# Tuning an antibody Fv against a YhcH/YjgK/YiaL family protein

The surface this antibody covers lies mostly near the target's N-terminus, where helices and their neighboring loops present a mixture of charged, polar and nonpolar side chains. The target is a YhcH/YjgK/YiaL family protein from Fulvivirgaceae. All structures and binding outcomes here are computational estimates, and none has been measured.

Target sequence: MITGNLRDIDYYRSVIPYTAEISAFVQRNELPAVGEWLQISDSLRVIRLQDYNRTSDLLETHRKNYDLHVTLKGVDVMRSCQGFDRTTQTMNYDADKDYALYAGVPDAVTKLHANEFAFILPHEPHRNEFGEEGTEKLVFKILV

Starting Fv: VH: QVQLQESGAEVMKPGASVKISCKATGYFFTTILMEWMKQRPGGGLEYIGEILTNGDYSYYNEKFKGKATFTADTSSNTAYMQLSSLTSEDSAVYYCARKDLDNDYWGQGTTLTVSS VL: DIELTQSPATLSVTPGDSVSLSCRASQSVSNYLHWYQQKSHEPPRLLIKYASTLQSGIPSRFSGSGSGTDFTLSINSVETEDFGMYFCGQRSTIPVTFGGGTKLEIK

Computed backbone of the complex, before any changes:
């Protein structure tokens, strides 16, 4: 998981795919409706989320997409695990929804304030822990 | 405070080229997405295109391909638009603009007059 | 390109009148339709964003409605400072496009 400030996102262009398109999208500031997906390009889509909470103790991974989480307002709290050897898969990979689930004790907490981001590799176990009331974020799905 | 300052008015002859600048100050991003607009007298606004000031991204409206060329100086966060092969149809006010969640930011406008 | 058609081209009104300005898109722009006011020798000023959200600092006599292809800007009880040009602009699809404008003038 790579974290940073959105103001400097263009410095990450060698590691975050489509950084220029993401930067241009964020700066245009034409956000989707809360809960609705917006297709930006063939390889890039985004959803806007508000007032979300953890729905399970399970960690998720992806195979088809990188995640880029961008906090718009409030504080987004995420949990993750840096090693697969501390997790047990509890669900077969769902290719339609691009996820698998793992049981395990997360060993990292990430707090993302307004204008901060987290870039998550497909196989990294992670979950939303909670957003404070009034918290909003964007989640970009970036095709591998 | 975010502010966009454009270069001054220009009077040009047909066939010449002109370069209009837009300096951004008070911005959040280290690299700025800058939009360019054209407005002829009594007319509506036309979108020319946009540039990221690090040069990694630009988009030109098809109508302005070959007419407009965007460049930028990242260190000063200044965007430039060059207009080539000027004709009387290029006489207009040109705006740089930047949008965010709370506000639009527009330059004061650069008036270009192309006269024979 | 998405064409925006504004009507009427000109509205001549007396201060205190209420008016509505129309903007019609050639295809759906969802709610990515914004309204701007422009006075002589000034850049445009954002009035309404996302079809119906009043911009901070704009008087409450301005309101917007619509979605998809049909949009309306309403001004309740026009004041003398409201005379000028009004544009709609869509930002759903690049290139960004604008309507031809409606001139609000004193009668």

The prefixes H: and L: mark the antibody's heavy and light chains, and residues without a prefix belong to the target. Numbering runs sequentially along each chain. Each trial is compared with the reference, the best design so far, which at first is the starting Fv.

## Trial 1: H:F28L/H:L101F

What happens when leucine replaces phenylalanine in CDR-H1 and the reverse occurs in CDR-H3?

The pair is strongly disfavored by the calculation and is dropped. In the reference, the ring of H:F28 rests against R7 and N115, while H:L101 lies against N29. The variant cannot be placed reliably on the target, so its contacts are unknown. A smaller side chain at H:28 might cover too little, or a ring at H:101 might crowd the loop, but this trial cannot separate the two.

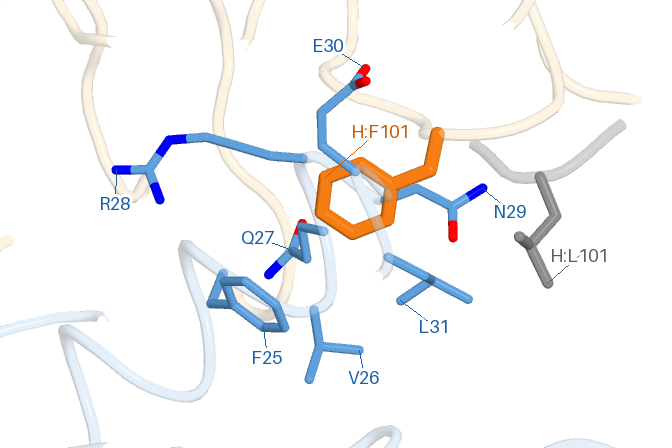
H:L101F laid onto the reference pose near target residues F25 to L31, with the old side chain gray, the new one orange and the target's residues blue. Only one of the repeated predictions is pictured each time, with dashes for its possible hydrogen bonds; the text goes by what most predictions agree on, which may be fewer bonds.

## Trial 2: H:L33I/H:D56G

How does the Fv respond to isoleucine in CDR-H1 together with glycine in CDR-H2?

It is predicted to bind far more weakly, and the reference stays. H:L33 sits against A24, Q27 and R28, with its backbone hydrogen-bonded to Q27, and H:D56 forms a salt bridge with R13. No dependable pose emerges for the variant. Isoleucine branches closer to the backbone than leucine, and glycine cannot form a salt bridge, so either replacement could be responsible.

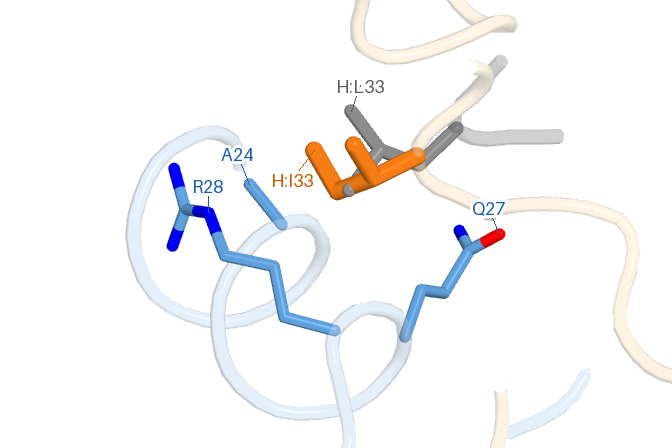
H:L33I laid onto the reference pose beside A24, Q27 and R28.

## Trial 3: H:D56Q/H:L101N

What do amide side chains do at these CDR-H2 and CDR-H3 positions?

Together they are predicted to diminish binding sharply, and neither is kept. Glutamine removes the negative charge facing R13, while asparagine puts a polar group where leucine meets N29. The variant's position on the target is again uncertain. This trial and the previous one both remove H:D56, which makes its loss a suspect.

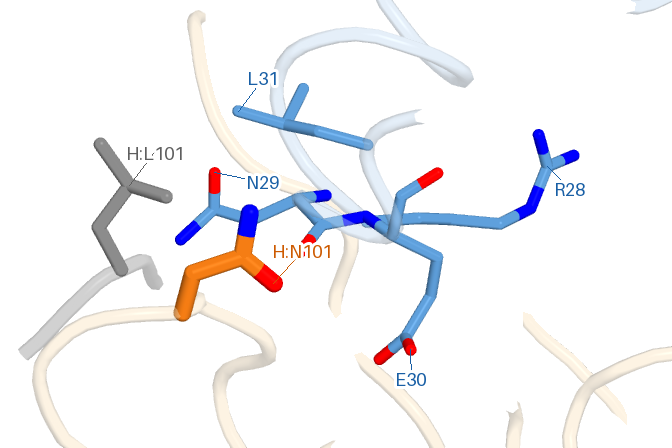
H:L101N laid onto the reference pose near R28, N29, E30 and L31.

## Trial 4: H:D56N

What is the effect of changing this aspartate alone, to asparagine?

The calculation strongly disfavors it, so H:D56 stays. Asparagine has nearly the same size and shape but cannot form the salt bridge with R13, and the model finds no convincing pose. With the replacement isolated, the likeliest inference is that this site needs the negative charge. That also fits the glycine and glutamine variants.

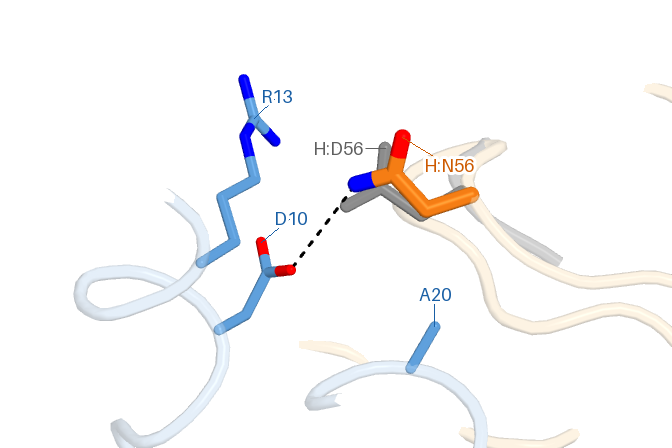
H:D56N with D10, R13 and A20.

## Trial 5: H:K99P/H:D100Q

How does CDR-H3 take the replacement of neighboring charged residues with proline and glutamine?

Predicted binding is about the same, and the pair is not carried forward. H:K99 lies along E30 and forms a salt bridge with it, whereas the proline leans on R28, which H:L33 stops touching. The backbone hydrogen bond from H:D100 to N29 disappears, and the glutamine only grazes Q27, R28 and N29.

Salt bridges evidently differ in value. This one may be dispensable because L:R91 also pairs with E30, or the proline's new contact may offset the loss.

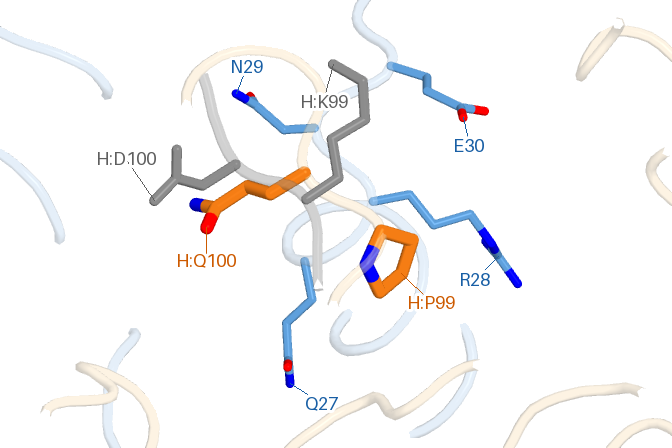
H:K99P/H:D100Q with Q27, R28, N29 and E30.

## Trial 6: H:T31V

What follows when a methyl group takes the place of a threonine hydroxyl in CDR-H1?

The variant is predicted to bind more tightly and becomes the reference. Both threonine and valine sit against D10 and hydrogen-bond to Q27 through the backbone, so the contacts do not explain the gain. Possibly the hydroxyl pays a price for shedding water without finding a good partner, a cost valine avoids.

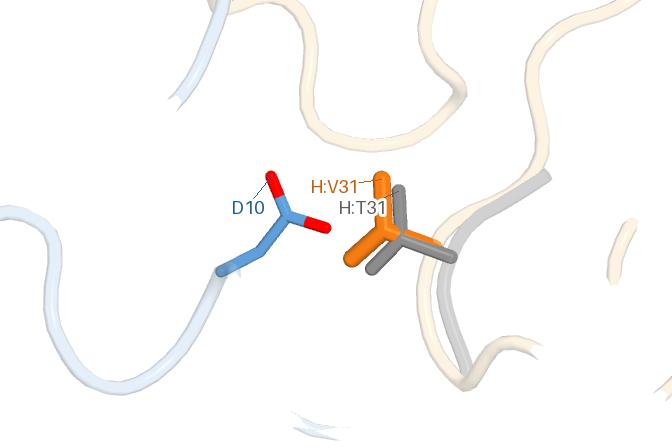
H:T31V beside D10.

## Trial 7: H:N54D/L:Y50L

What comes of an added acid in CDR-H2 combined with leucine in CDR-L2?

A large drop in binding is predicted, and both are discarded. H:N54 only brushes D10 and R13, while L:Y50 touches E30 and hydrogen-bonds to the backbone of N29. The variant has no trustworthy pose. The new aspartate might repel D10, and leucine cannot make the tyrosine's hydrogen bond, but neither effect is isolated.

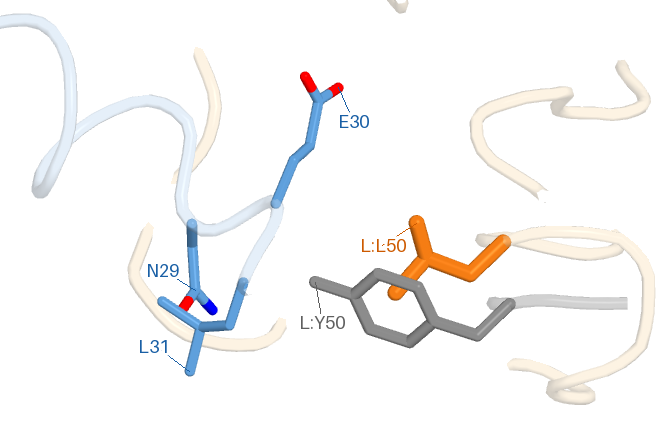
L:Y50L near N29, E30 and L31.

## Trial 8: L:Y50S

How does serine fare at that same CDR-L2 position?

It is predicted to boost binding and joins the reference. Serine gives up the tyrosine's contacts and makes no lasting ones of its own. Instead, the adjacent framework residue L:K49 gains a hydrogen bond to the backbone of N29.

A small side chain may give the lysine room to reach the target. Losing the tyrosine is therefore unlikely to explain trial 7 by itself, which points to leucine's particular properties or to H:N54D.

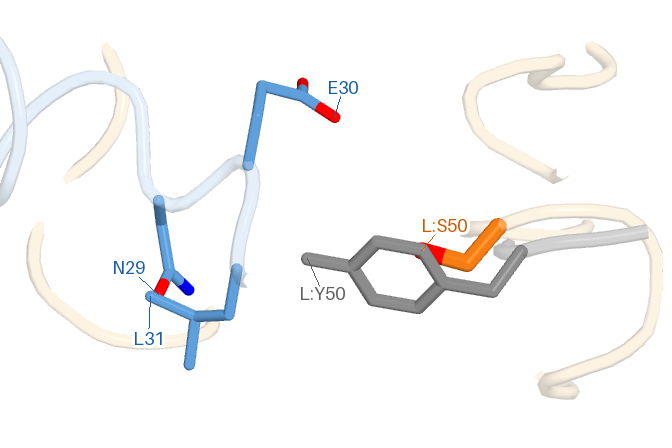
L:Y50S near N29, E30 and L31.

## Trial 9: H:F29Y/H:I32L

What do these conservative CDR-H1 replacements do together?

The calculation favors them, and both enter the reference. Tyrosine at H:29 covers the same patch as phenylalanine: L6, R7, V26 and Q27. Leucine at H:32, like isoleucine, makes only glancing contact with Q27. The unchanged contacts offer no explanation, and this trial cannot credit either replacement alone.

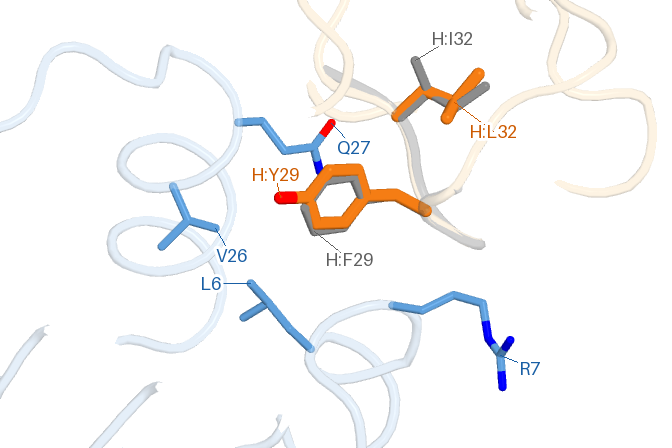
H:F29Y/H:I32L with L6, R7, V26 and Q27.

## Trial 10: H:Y29H

What happens with a histidine ring at H:29?

Binding is predicted to be much weaker, so tyrosine remains. Histidine keeps contact with R7 but loses L6, V26 and Q27, and neighboring H:F28 comes away from R7 and N115. CDR-H2 contacts change too: H:L52 reaches A24, H:N54 hydrogen-bonds to D10, and H:D56 ends up near the like charge of D10.

The smaller, more polar ring probably suits the nonpolar L6 and V26 poorly, allowing the wider interface to shift.

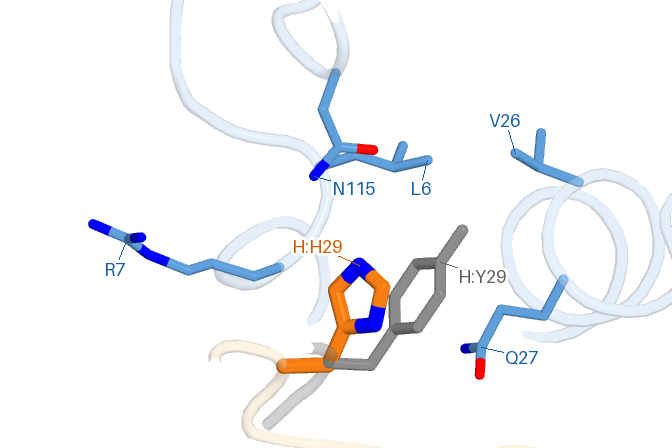
H:Y29H with L6, R7, V26, Q27 and N115.

## Trial 11: H:L101N

What does this CDR-H3 asparagine do by itself?

Predicted binding is essentially unchanged, and leucine is retained. In the current reference, H:101 hydrogen-bonds to N29 through its backbone, which asparagine does equally well. This suggests that H:D56Q drove the loss in trial 3, although the reference has changed since then.

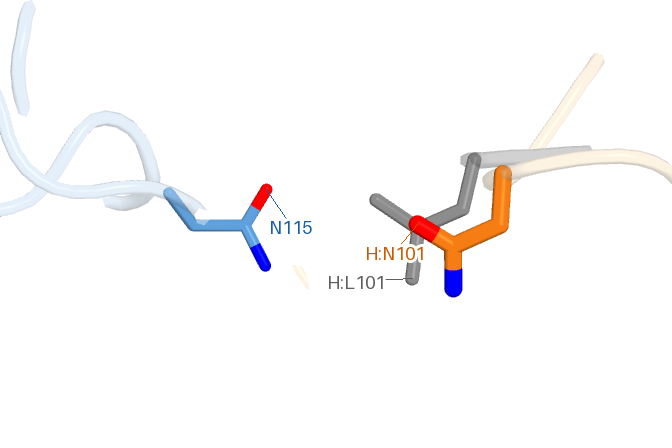
H:L101N, with target residue N115 drawn.

## Trial 12: L:R91K

How does lysine compare with arginine in CDR-L3?

Lysine is disfavored by the calculation and is not adopted. It still lies against E30, but the salt bridge is gone despite the conserved charge. Arginine's longer reach and broad guanidinium group probably suit this glutamate better.

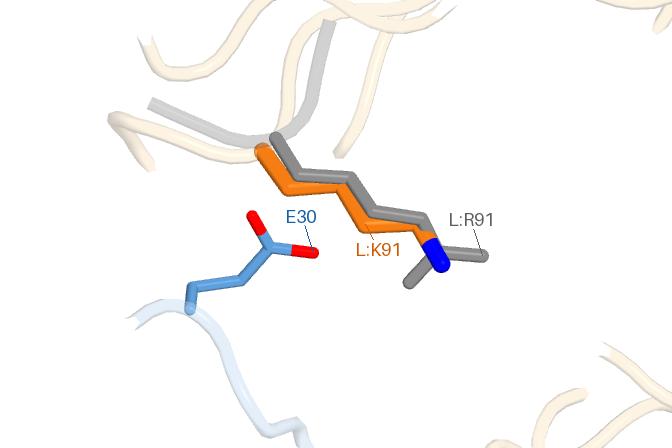
L:R91K beside E30.

## Trial 13: H:D102G/L:I94R

What results from glycine in CDR-H3 paired with arginine in CDR-L3?

Tighter binding is predicted, making this the new reference. H:102 only skims N29 before and after, and H:L101 loses its backbone hydrogen bond to N29. L:I94 has no persistent target contact, whereas the arginine sits close to the similarly charged R28.

These contacts do not account for the gain. Glycine's flexibility or the more positive overall charge might contribute, but neither replacement is tested alone.

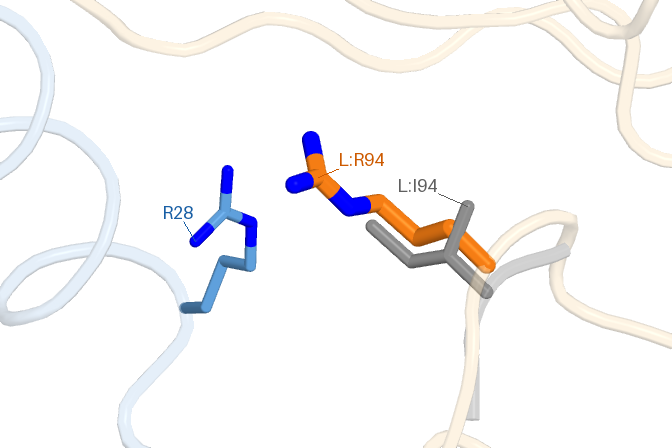
L:I94R near R28.

## Trial 14: H:Y29F

What happens when H:29 returns to phenylalanine?

The reversal is predicted to diminish binding, so tyrosine stays. In this reference, tyrosine touches L6, V26 and Q27. Phenylalanine keeps these and adds R7, while H:F28 gains a backbone hydrogen bond to R7 and H:T30 stops resting against it.

The hydroxyl's advantage is not clear from these contacts, though it may subtly alter how the loop sits. The isolated comparison suggests that tyrosine contributed to the gain in trial 9.

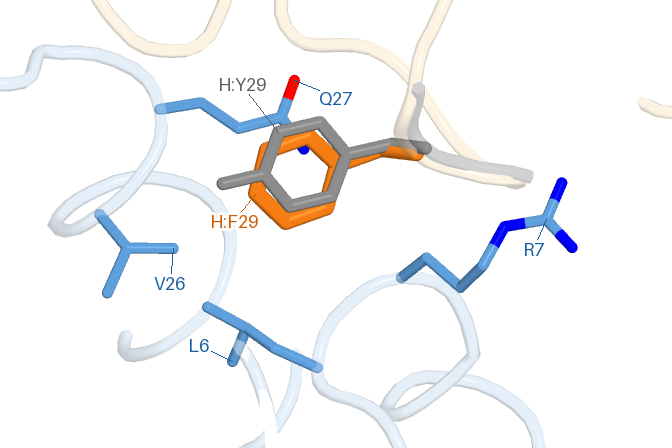
H:Y29F with L6, R7, V26 and Q27.

## The final design

The best design is the one from trial 13, carrying H:F29Y/H:T31V/H:I32L/H:D102G/L:Y50S/L:I94R. It is predicted to bind far more tightly than the starting Fv, and its interface is modelled with confidence.

Final Fv: VH: QVQLQESGAEVMKPGASVKISCKATGYFYTVLLMEWMKQRPGGGLEYIGEILTNGDYSYYNEKFKGKATFTADTSSNTAYMQLSSLTSEDSAVYYCARKDLGNDYWGQGTTLTVSS VL: DIELTQSPATLSVTPGDSVSLSCRASQSVSNYLHWYQQKSHEPPRLLIKSASTLQSGIPSRFSGSGSGTDFTLSINSVETEDFGMYFCGQRSTRPVTFGGGTKLEIK

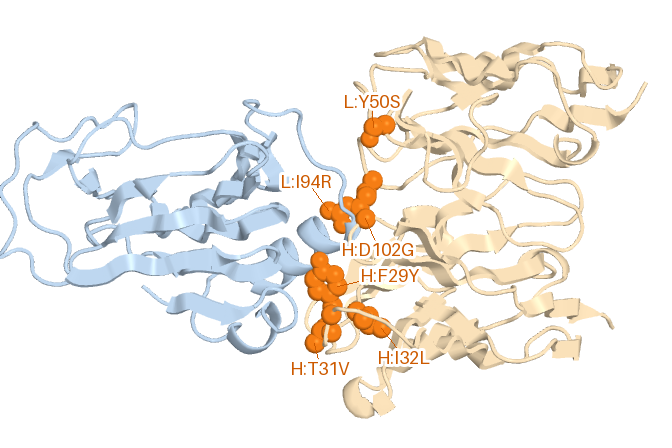
The whole final complex, with the target pale blue, the binder pale orange and side chains that differ from the start as orange spheres.

## What this target wants from a binder

The predictions favor a large aromatic ring at H:29 against L6, V26 and Q27, with tyrosine ahead of phenylalanine and histidine a poor fit. They also favor aspartate at H:56 opposite R13, valine over threonine at H:31 beside D10, and arginine over lysine at L:91. That arginine still touches E30 in the final model, though without a clear salt bridge. At L:50 they favor small serine, with L:K49 reaching the N29 backbone.

Other contacts support the modelled interface but are not tested individually. H:F28 and H:T30 engage R7, H:L33 and H:L52 provide nonpolar cover for A24 and A20, and H:E50 and H:Y57 bond with R28. H:R98 hydrogen-bonds to Q27, and L:H34 to E30. H:99 to H:101 appear more tolerant, though phenylalanine at H:101 remains in doubt.

The calculations argue most clearly against neutralizing H:56, placing histidine at H:29 or shortening L:91 to lysine. H:F28L, H:L33I, H:N54D and L:Y50L occur only in strongly disfavored pairs, so they call for caution, while H:I32L, H:D102G and L:I94R are supported only in combination.